Substitutions in a nanobody designed against an Aha1-like domain

The target, an actinomycete protein containing an Activator of Hsp90 ATPase homologue 1/2-like C-terminal domain: MPHPFEIREDITVEATPDQVWEAIATGPGISSWFLGRTEVEPAEGGRVRIEMPDWSSEATVTAWKPGRHFAYREDENPDGTFMALEYHVEGNGSSTVVRFVHSGFLGDDWEDEYDALTQGDRMYLEKLGVYLKHFAGRTATFTLFETRENIPRERAWNALRTVTGLGETVSVGDKARITVDGLAPAEGVIDFARLPHWVGVTTDDGFYAFMHAQDSVVIEYSGFGDVDGPAIERAWQSWLTTTFA

The starting design, a nanobody of 124 residues: QVQLVESGGGLVQAGGSLRLSCAASRRGFYELSSAWFRQAPGKEREFVAKIRMSSGSTTYGDSVKGRFTISRDKGKNTVYLQMDSLKPEDTAVYYCAARMTLFGGQLAKRQDYWGQGTQVTVSS

In silico complex, binder last:
Amino acid sequence: MPHPFEIREDITVEATPDQVWEAIATGPGISSWFLGRTEVEPAEGGRVRIEMPDWSSEATVTAWKPGRHFAYREDENPDGTFMALEYHVEGNGSSTVVRFVHSGFLGDDWEDEYDALTQGDRMYLEKLGVYLKHFAGRTATFTLFETRENIPRERAWNALRTVTGLGETVSVGDKARITVDGLAPAEGVIDFARLPHWVGVTTDDGFYAFMHAQDSVVIEYSGFGDVDGPAIERAWQSWLTTTFA
Amino acid sequence: QVQLVESGGGLVQAGGSLRLSCAASRRGFYELSSAWFRQAPGKEREFVAKIRMSSGSTTYGDSVKGRFTISRDKGKNTVYLQMDSLKPEDTAVYYCAARMTLFGGQLAKRQDYWGQGTQVTVSS
Repeated sequence: MPHPFEIREDITVEATPDQVWEAIATGPGISSWFLGRTEVEPAEGGRVRIEMPDWSSEATVTAWKPGRHFAYREDENPDGTFMALEYHVEGNGSSTVVRFVHSGFLGDDWEDEYDALTQGDRMYLEKLGVYLKHFAGRTATFTLFETRENIPRERAWNALRTVTGLGETVSVGDKARITVDGLAPAEGVIDFARLPHWVGVTTDDGFYAFMHAQDSVVIEYSGFGDVDGPAIERAWQSWLTTTFA
Repeated sequence: QVQLVESGGGLVQAGGSLRLSCAASRRGFYELSSAWFRQAPGKEREFVAKIRMSSGSTTYGDSVKGRFTISRDKGKNTVYLQMDSLKPEDTAVYYCAARMTLFGGQLAKRQDYWGQGTQVTVSS
């Protein structure tokens, strides 16, 4: 039997309401900080399509108030489950509150699914905050999603601390230095952290999220401008392979 | 991309034991639960056992309680079904199934995946 759920998260971002709107309600904007590639038809009743290499999701826009309110509802599954997302934007100049609501109906394992959604919502809202703070109005020219399964948490973070130059404690504002074979070293700053879950590192050209979830190492990157995407992809794929051989 | 592969089926005498394995490839998916089902010729598919990944809690069908044990290797994408005190009525194709979701909020869409099945035959 489907089980209702609701997750509410508010964030305050260093961006105007118009910058927030572009980030959360346009395909190019969403695709710059969120997973996959998103297309949005900008009107109530329009379609939202989210594509990954091996699956996709479709939804219908249920609220469209430019600069203020964007919501969409995924197509219902045969078992009556679905998800809906809602953004409210409230701004006063250069500081904007984004109110996020994630709701719908989950299946028989709803508690575990709810936990996964809660962690994911928190992480991606951190990425939205970083995007708006440093890259607002720009569209990512390259995105990365690489994983390695069956890596225990301690082993994962020992390796991730090494490749990012991080110490045993991590605070927002700390300096990082990403050193991976095949790329020039990149200086960065920690913009978000919630250990033992994730650390976000912002560089001049983009931002990373380094994560450990359910015994998997996950590396996400959004790059801007003239980054060498193929080289970045090869370097991180090689790093995951050799480091966790 | 998600694939489930069963192994360990075969022919066994009544009173014997078998251990089934289900190996999963889940690149980027968050596994919620795994289960075993079985289907004998001409019968409806029957629930056998389920394990929740977060808690490790287990549930069993009435016909197999006390004889079958579902388990997982923590940190691995492998689930096991230990079948003891086998009876001819346990003869079936055994399927593993997994309920998964993507890690993260806006893409967290639940999906169920099924293996191809492995034959278990219990002779009298």

Numbering is sequential along each chain and follows no antibody scheme. The site comprised a hydrophobic pocket (target F34, L85, F100 and their neighbours), the nearby W55, an acidic stretch from D108 to E113, and a flank around E149 and Q214. The binder's CDR3 reached into the pocket, CDR2 faced the acidic stretch, and CDR1 spanned that stretch and the flank. All structures and changes in binding were computed, and none was measured. Each trial modified the best design so far, called the reference, and was compared with it.

1. L32N in CDR1 with T101K in CDR3 was predicted to bind far worse. Binder L32 had lain against target D109, D112 and E113, and binder T101 against E113. The variant could not be placed reliably, so its contacts were unknown. Adding a positive charge beside acidic residues was evidently not enough, although either substitution could have caused the loss.

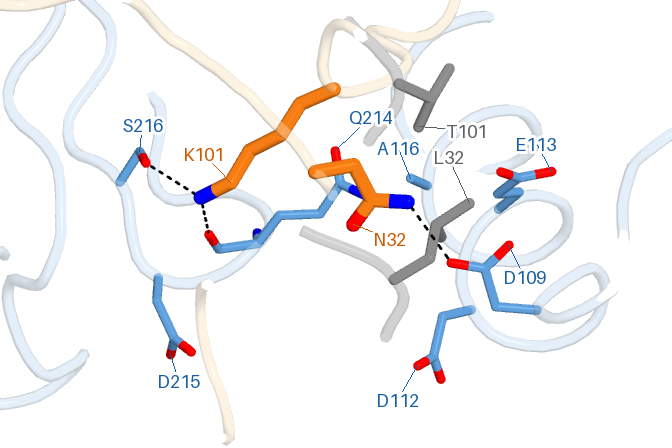
L32N and T101K near target D109, D112 and E113, with old side chains gray, new ones orange and target residues blue. The close-ups each come from a single predicted structure, whose polar contacts are dashed; the text counts only contacts that most of the models share.

2. R26N in CDR1 with F103Q in CDR3 gave a much poorer predicted binder. The arginine had hydrogen-bonded to target Q214, and the phenylalanine had rested on target A213. Again no dependable pose emerged. Shortening the first side chain and making the second polar may each have removed an anchor.

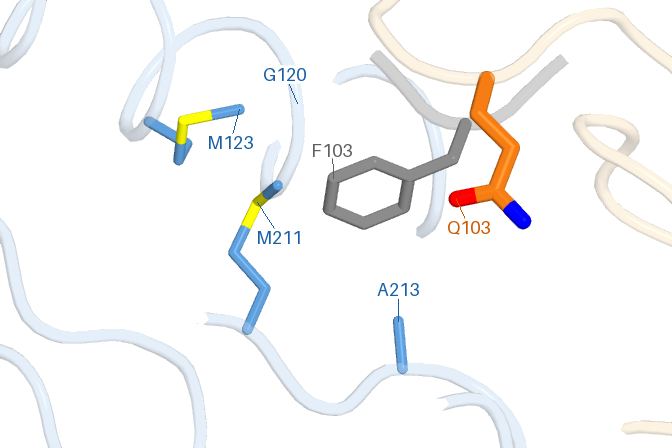
F103Q near target M211 and A213, with the variant laid onto the earlier design's pose.

3. Q106R in CDR3 was predicted to be beneficial and became the reference. The glutamine had touched target F34, L85 and F100 and hydrogen-bonded to Y87. Arginine retained F34 and L85 and formed a backbone hydrogen bond with target H102. Its long aliphatic stem may have suited the pocket, but with other contacts lost, the gain was only partly explained.

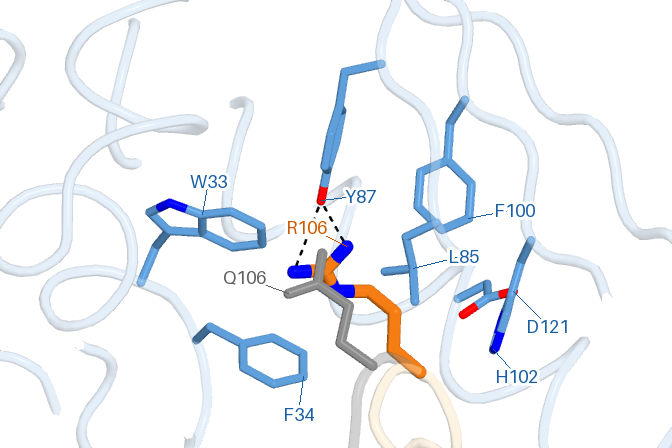
Q106R among target F34, L85, Y87, F100 and H102.

4. T101I with R106M, both in CDR3, was predicted to be neutral, and the reference stood. Isoleucine pressed against target E113, which threonine now only grazed. Methionine gave up the bond to target H102 but extended the packing to W33, F100, Y124 and L125. Meanwhile, binder R26 lost hydrogen bonds to target E149, Q214 and S216, which may have offset the fuller pocket.

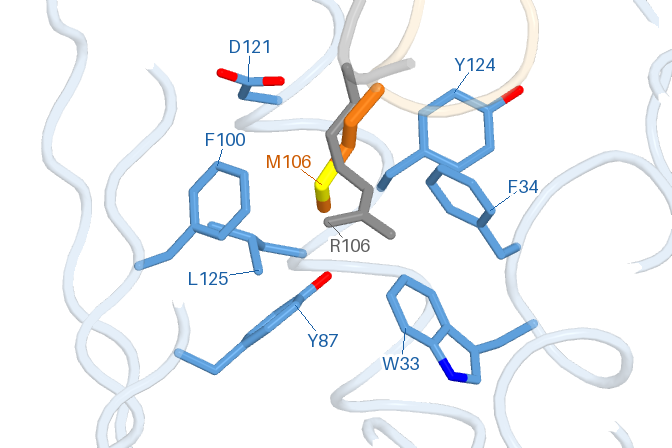
R106M among target W33, F34, F100, Y124 and L125.

5. E31I in CDR1 left predicted binding about the same and was not retained. Both residues hydrogen-bonded to target Q214 through the backbone, which probably explained why the side chain mattered little.

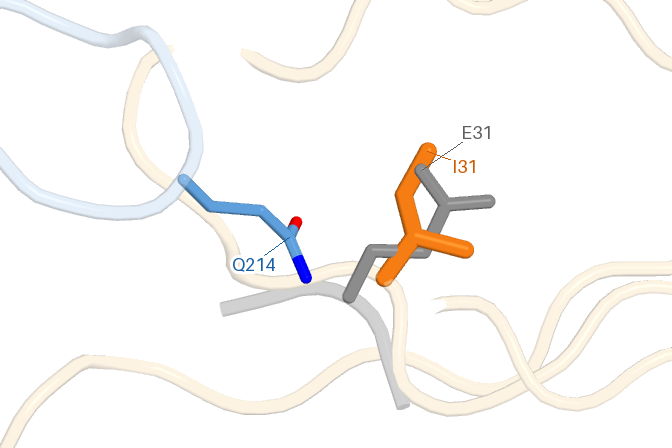
E31I beside target Q214.

6. With R26L and S33E, both in CDR1, predicted binding was weaker. Leucine made none of the arginine's hydrogen bonds to target E149, Q214 and S216. Glutamate lost the serine's bond to target D109 and found no stable partner, perhaps through charge repulsion. Binder Y30, E31 and L32 also lost contacts, suggesting that the pair had unsettled the loop.

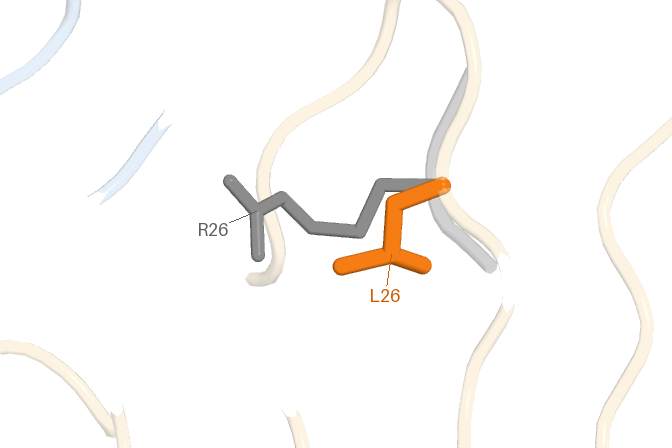
R26L, with the old binder laid onto the new pose and no target residue near enough to draw.

7. L32F in CDR1 was predicted to be neutral and was set aside. The ring preserved the leucine's contacts with target D109, D112 and E113 and added A116, while small gains and losses occurred elsewhere. The position appeared to accept a larger hydrophobic residue without profiting from it.

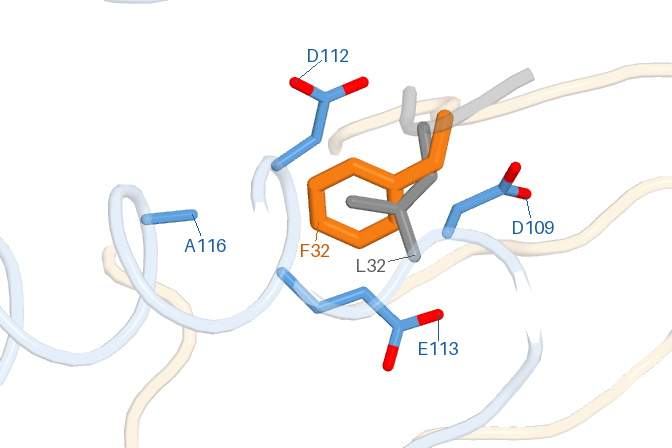
L32F against target D109, D112, E113 and A116.

8. L102P with Q111R, both in CDR3, gave a better predicted binder, which became the reference. Proline kept the leucine's contact with target W55 but lost L35. Arginine exchanged the glutamine's packing on W55 for salt bridges with target D79 and E113, and binder F103 gained target F145 and V218. A stiffer loop and complementary charge were both plausible causes, and the trial did not separate them.

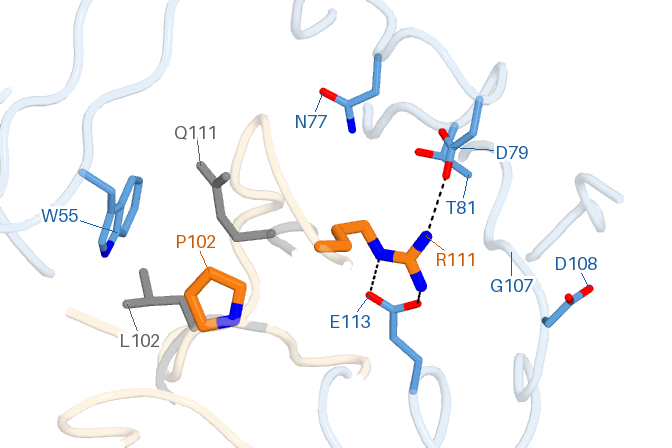
L102P and Q111R with target W55, D79 and E113.

9. E31I in CDR1 with R106M in CDR3 was predicted to bind better, and both were carried forward. Position 31 kept its backbone bond to target Q214. In this reference, binder R106 had lain against target F34, I50 and W55. Methionine instead settled among W33, F34, L85, F100 and L125, with backbone hydrogen bonds to target H102 and D121. A flexible, uncharged side chain suits such a pocket, and E31I alone had been neutral earlier, but R106M was never tested by itself.

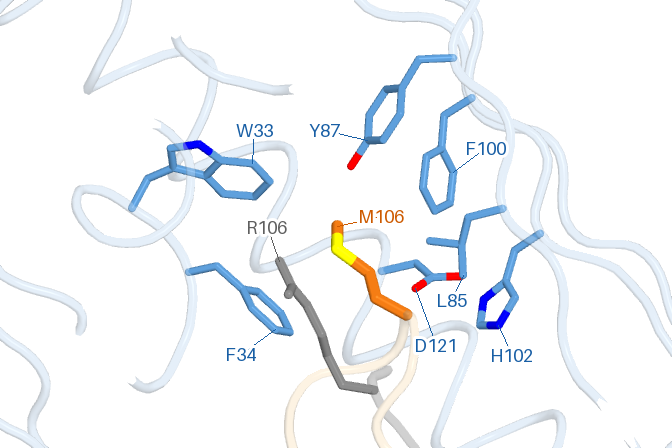
R106M among target W33, F34, L85, F100 and H102, with the old binder laid onto the new pose.

10. F29K in CDR1 with G105N in CDR3 was predicted to be strongly deleterious. The phenylalanine had rested on target D54 and W55, while the glycine had sat in light contact with target F34, H102, L117, G120 and D121. The variant had no trustworthy pose. Loss of the aromatic ring, crowding at position 105, or both could have been responsible.

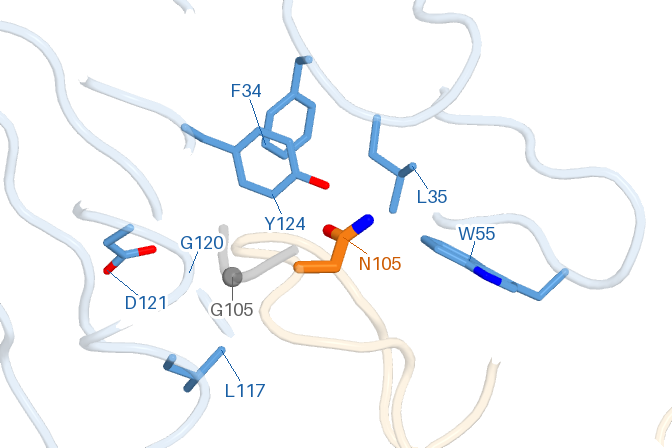
G105N near target F34, L117, G120 and D121.

11. R111D in CDR3 made no appreciable difference to predicted binding, and arginine was kept. By then it lay against target W55 and hydrogen-bonded to S56 and S57, whereas aspartate made no lasting contact. Tolerance of a charge reversal suggested that these interactions contributed little.

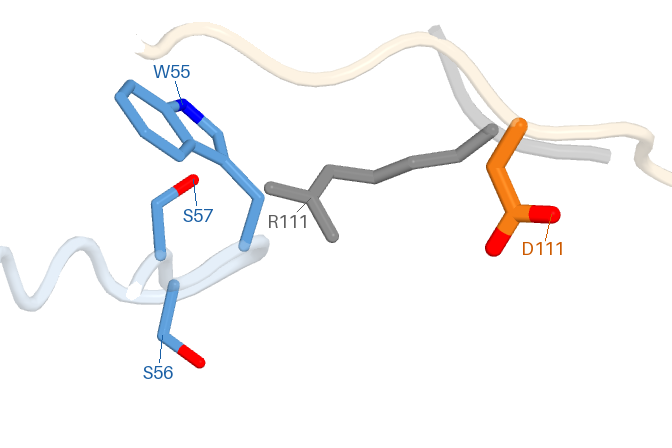
R111D near target W55, S56 and S57.

12. With T101I alone in CDR3, predicted binding was stronger, and the variant became the reference. Threonine had only brushed target A116, but isoleucine packed against L117, plausibly extending the hydrophobic contact beside the pocket. Binder R110 also gained a salt bridge with target E113, although a few contacts were lost elsewhere. The same substitution had been part of the neutral pair in trial 4, so its value may have depended on the surrounding residues.

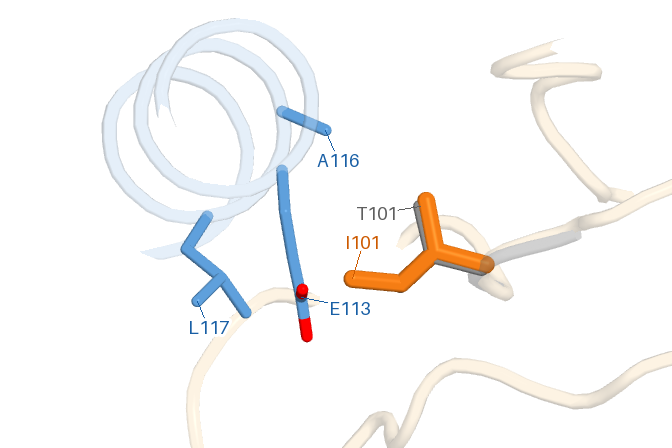
T101I beside target E113, A116 and L117.

13. S54F in CDR2 produced a poorer predicted binder. The serine had hydrogen-bonded to target D112, whereas phenylalanine lay across D112, D115 and A116. Covering carboxylates with a ring that cannot donate a hydrogen bond probably cost more than the added packing returned.

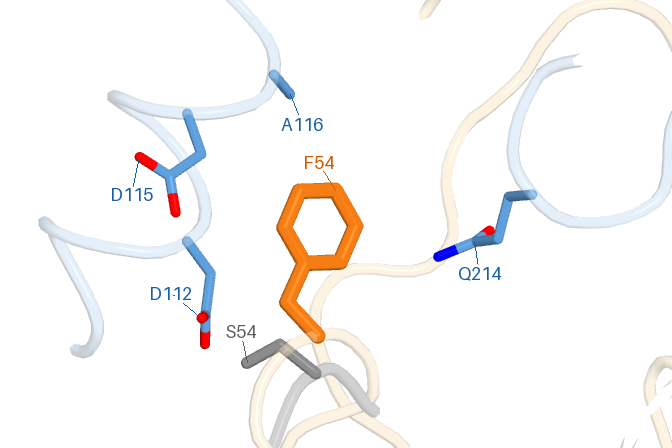
S54F against target D112, D115 and A116.

14. G105W in CDR3 was predicted to bind much worse. Glycine had fitted close to target F34, H102, L117, G120 and D121, but tryptophan lay against F34, L35, I50 and W55. Binder F29 lost its hold on target D54 and W55. The ring apparently had no room in the glycine's place and disturbed neighbouring contacts.

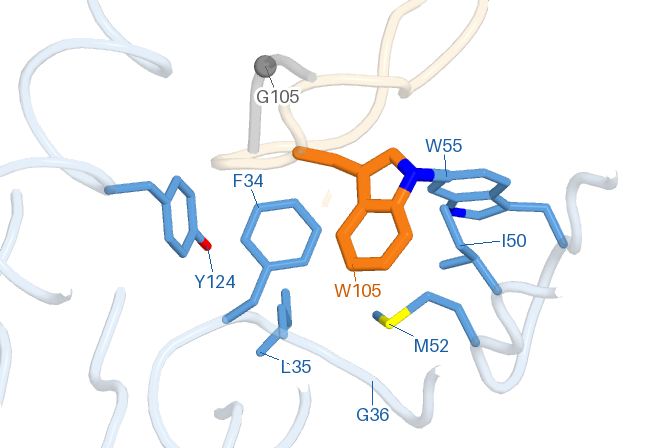
G105W among target F34, L35, I50 and W55.

15. G28Q in CDR1 was predicted to be deleterious. Glycine had scarcely reached target F145 and T147, and glutamine packed on F145. Binder F103, however, moved from target A213 and S216 to F145, suggesting that the added side chain had disrupted a better arrangement.

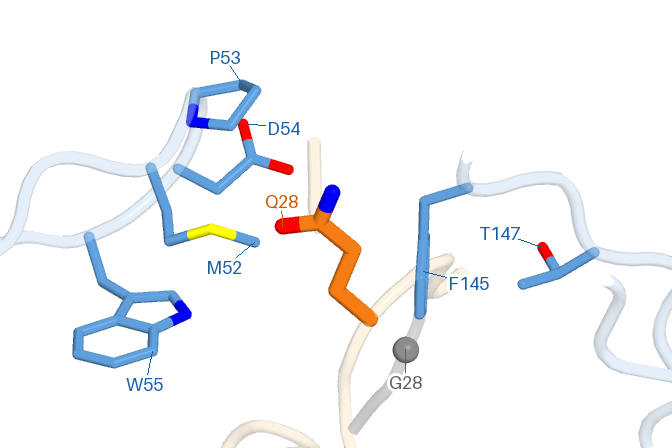
G28Q near target F145 and T147.

16. For R26K in CDR1 with G105D in CDR3, predicted binding was far weaker. Lysine kept the backbone bond to target E149 but hydrogen-bonded to S216 in place of Q214. Aspartate left the glycine's surroundings for target W55, and binder M106 and L107 lost backbone bonds to target D121 and S57, respectively. Crowding or repulsion near D121 would fit the other results at position 105, although R26K may have contributed.

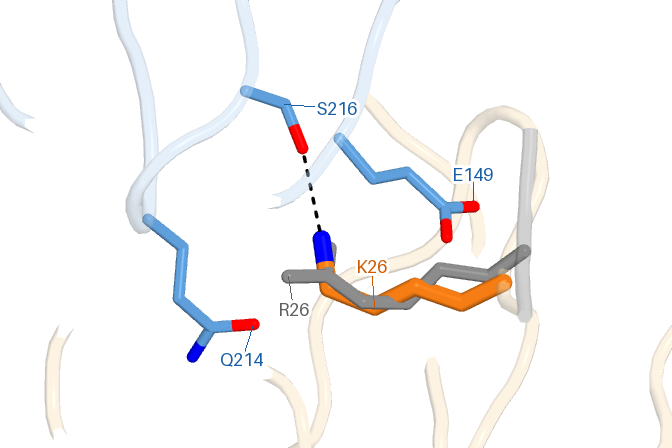
R26K with target E149, Q214 and S216.

The best design overall came from trial 12 and carried E31I, T101I, L102P, Q106M and Q111R. It was a far better predicted binder than the starting design, and its interface was modelled with confidence.

The final sequence: QVQLVESGGGLVQAGGSLRLSCAASRRGFYILSSAWFRQAPGKEREFVAKIRMSSGSTTYGDSVKGRFTISRDKGKNTVYLQMDSLKPEDTAVYYCAARMIPFGGMLAKRRDYWGQGTQVTVSS

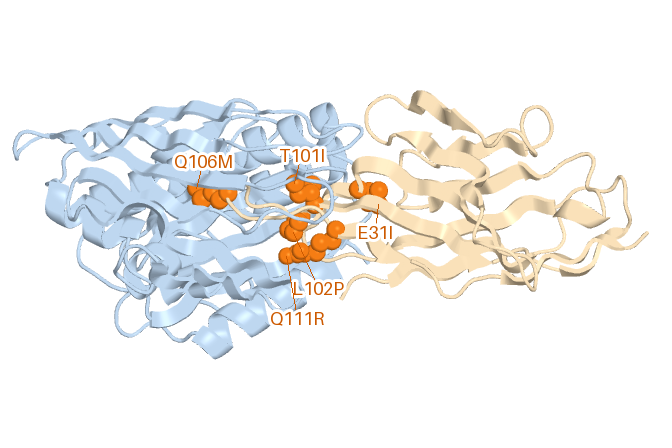
The final complex, with the target pale blue, the binder pale orange and side chains that differ from the start as orange spheres.

The predictions favored a binder anchored by a largely hydrophobic CDR3. Methionine at 106 filled the target pocket of W33, F34, L85, F100 and L125, and isoleucine at 101 covered target L117. Binder L107 lay on target I50, Y72 and L85, binder F103 on target A213 and V218, and binder F29 and P102 on target W55. Around this core, the favored design met the target's acidic residues with basic or small polar side chains: binder K50 and R52 at D109, R52 and S54 at D112, and R110 at D79 and E113. Binder R26 hydrogen-bonded to the flank at target E149 and Q214. Positions 31 and 111 tolerated very different side chains, and 32 accepted leucine or phenylalanine.

The predictions argued against replacing the binder's glycines at 105 and 28 or putting an aromatic ring at 54, even where this added packing. They also suggested keeping R26, F29, S33 and F103 and avoiding polar L32 or charged 101 replacements, although those changes were tested only in pairs.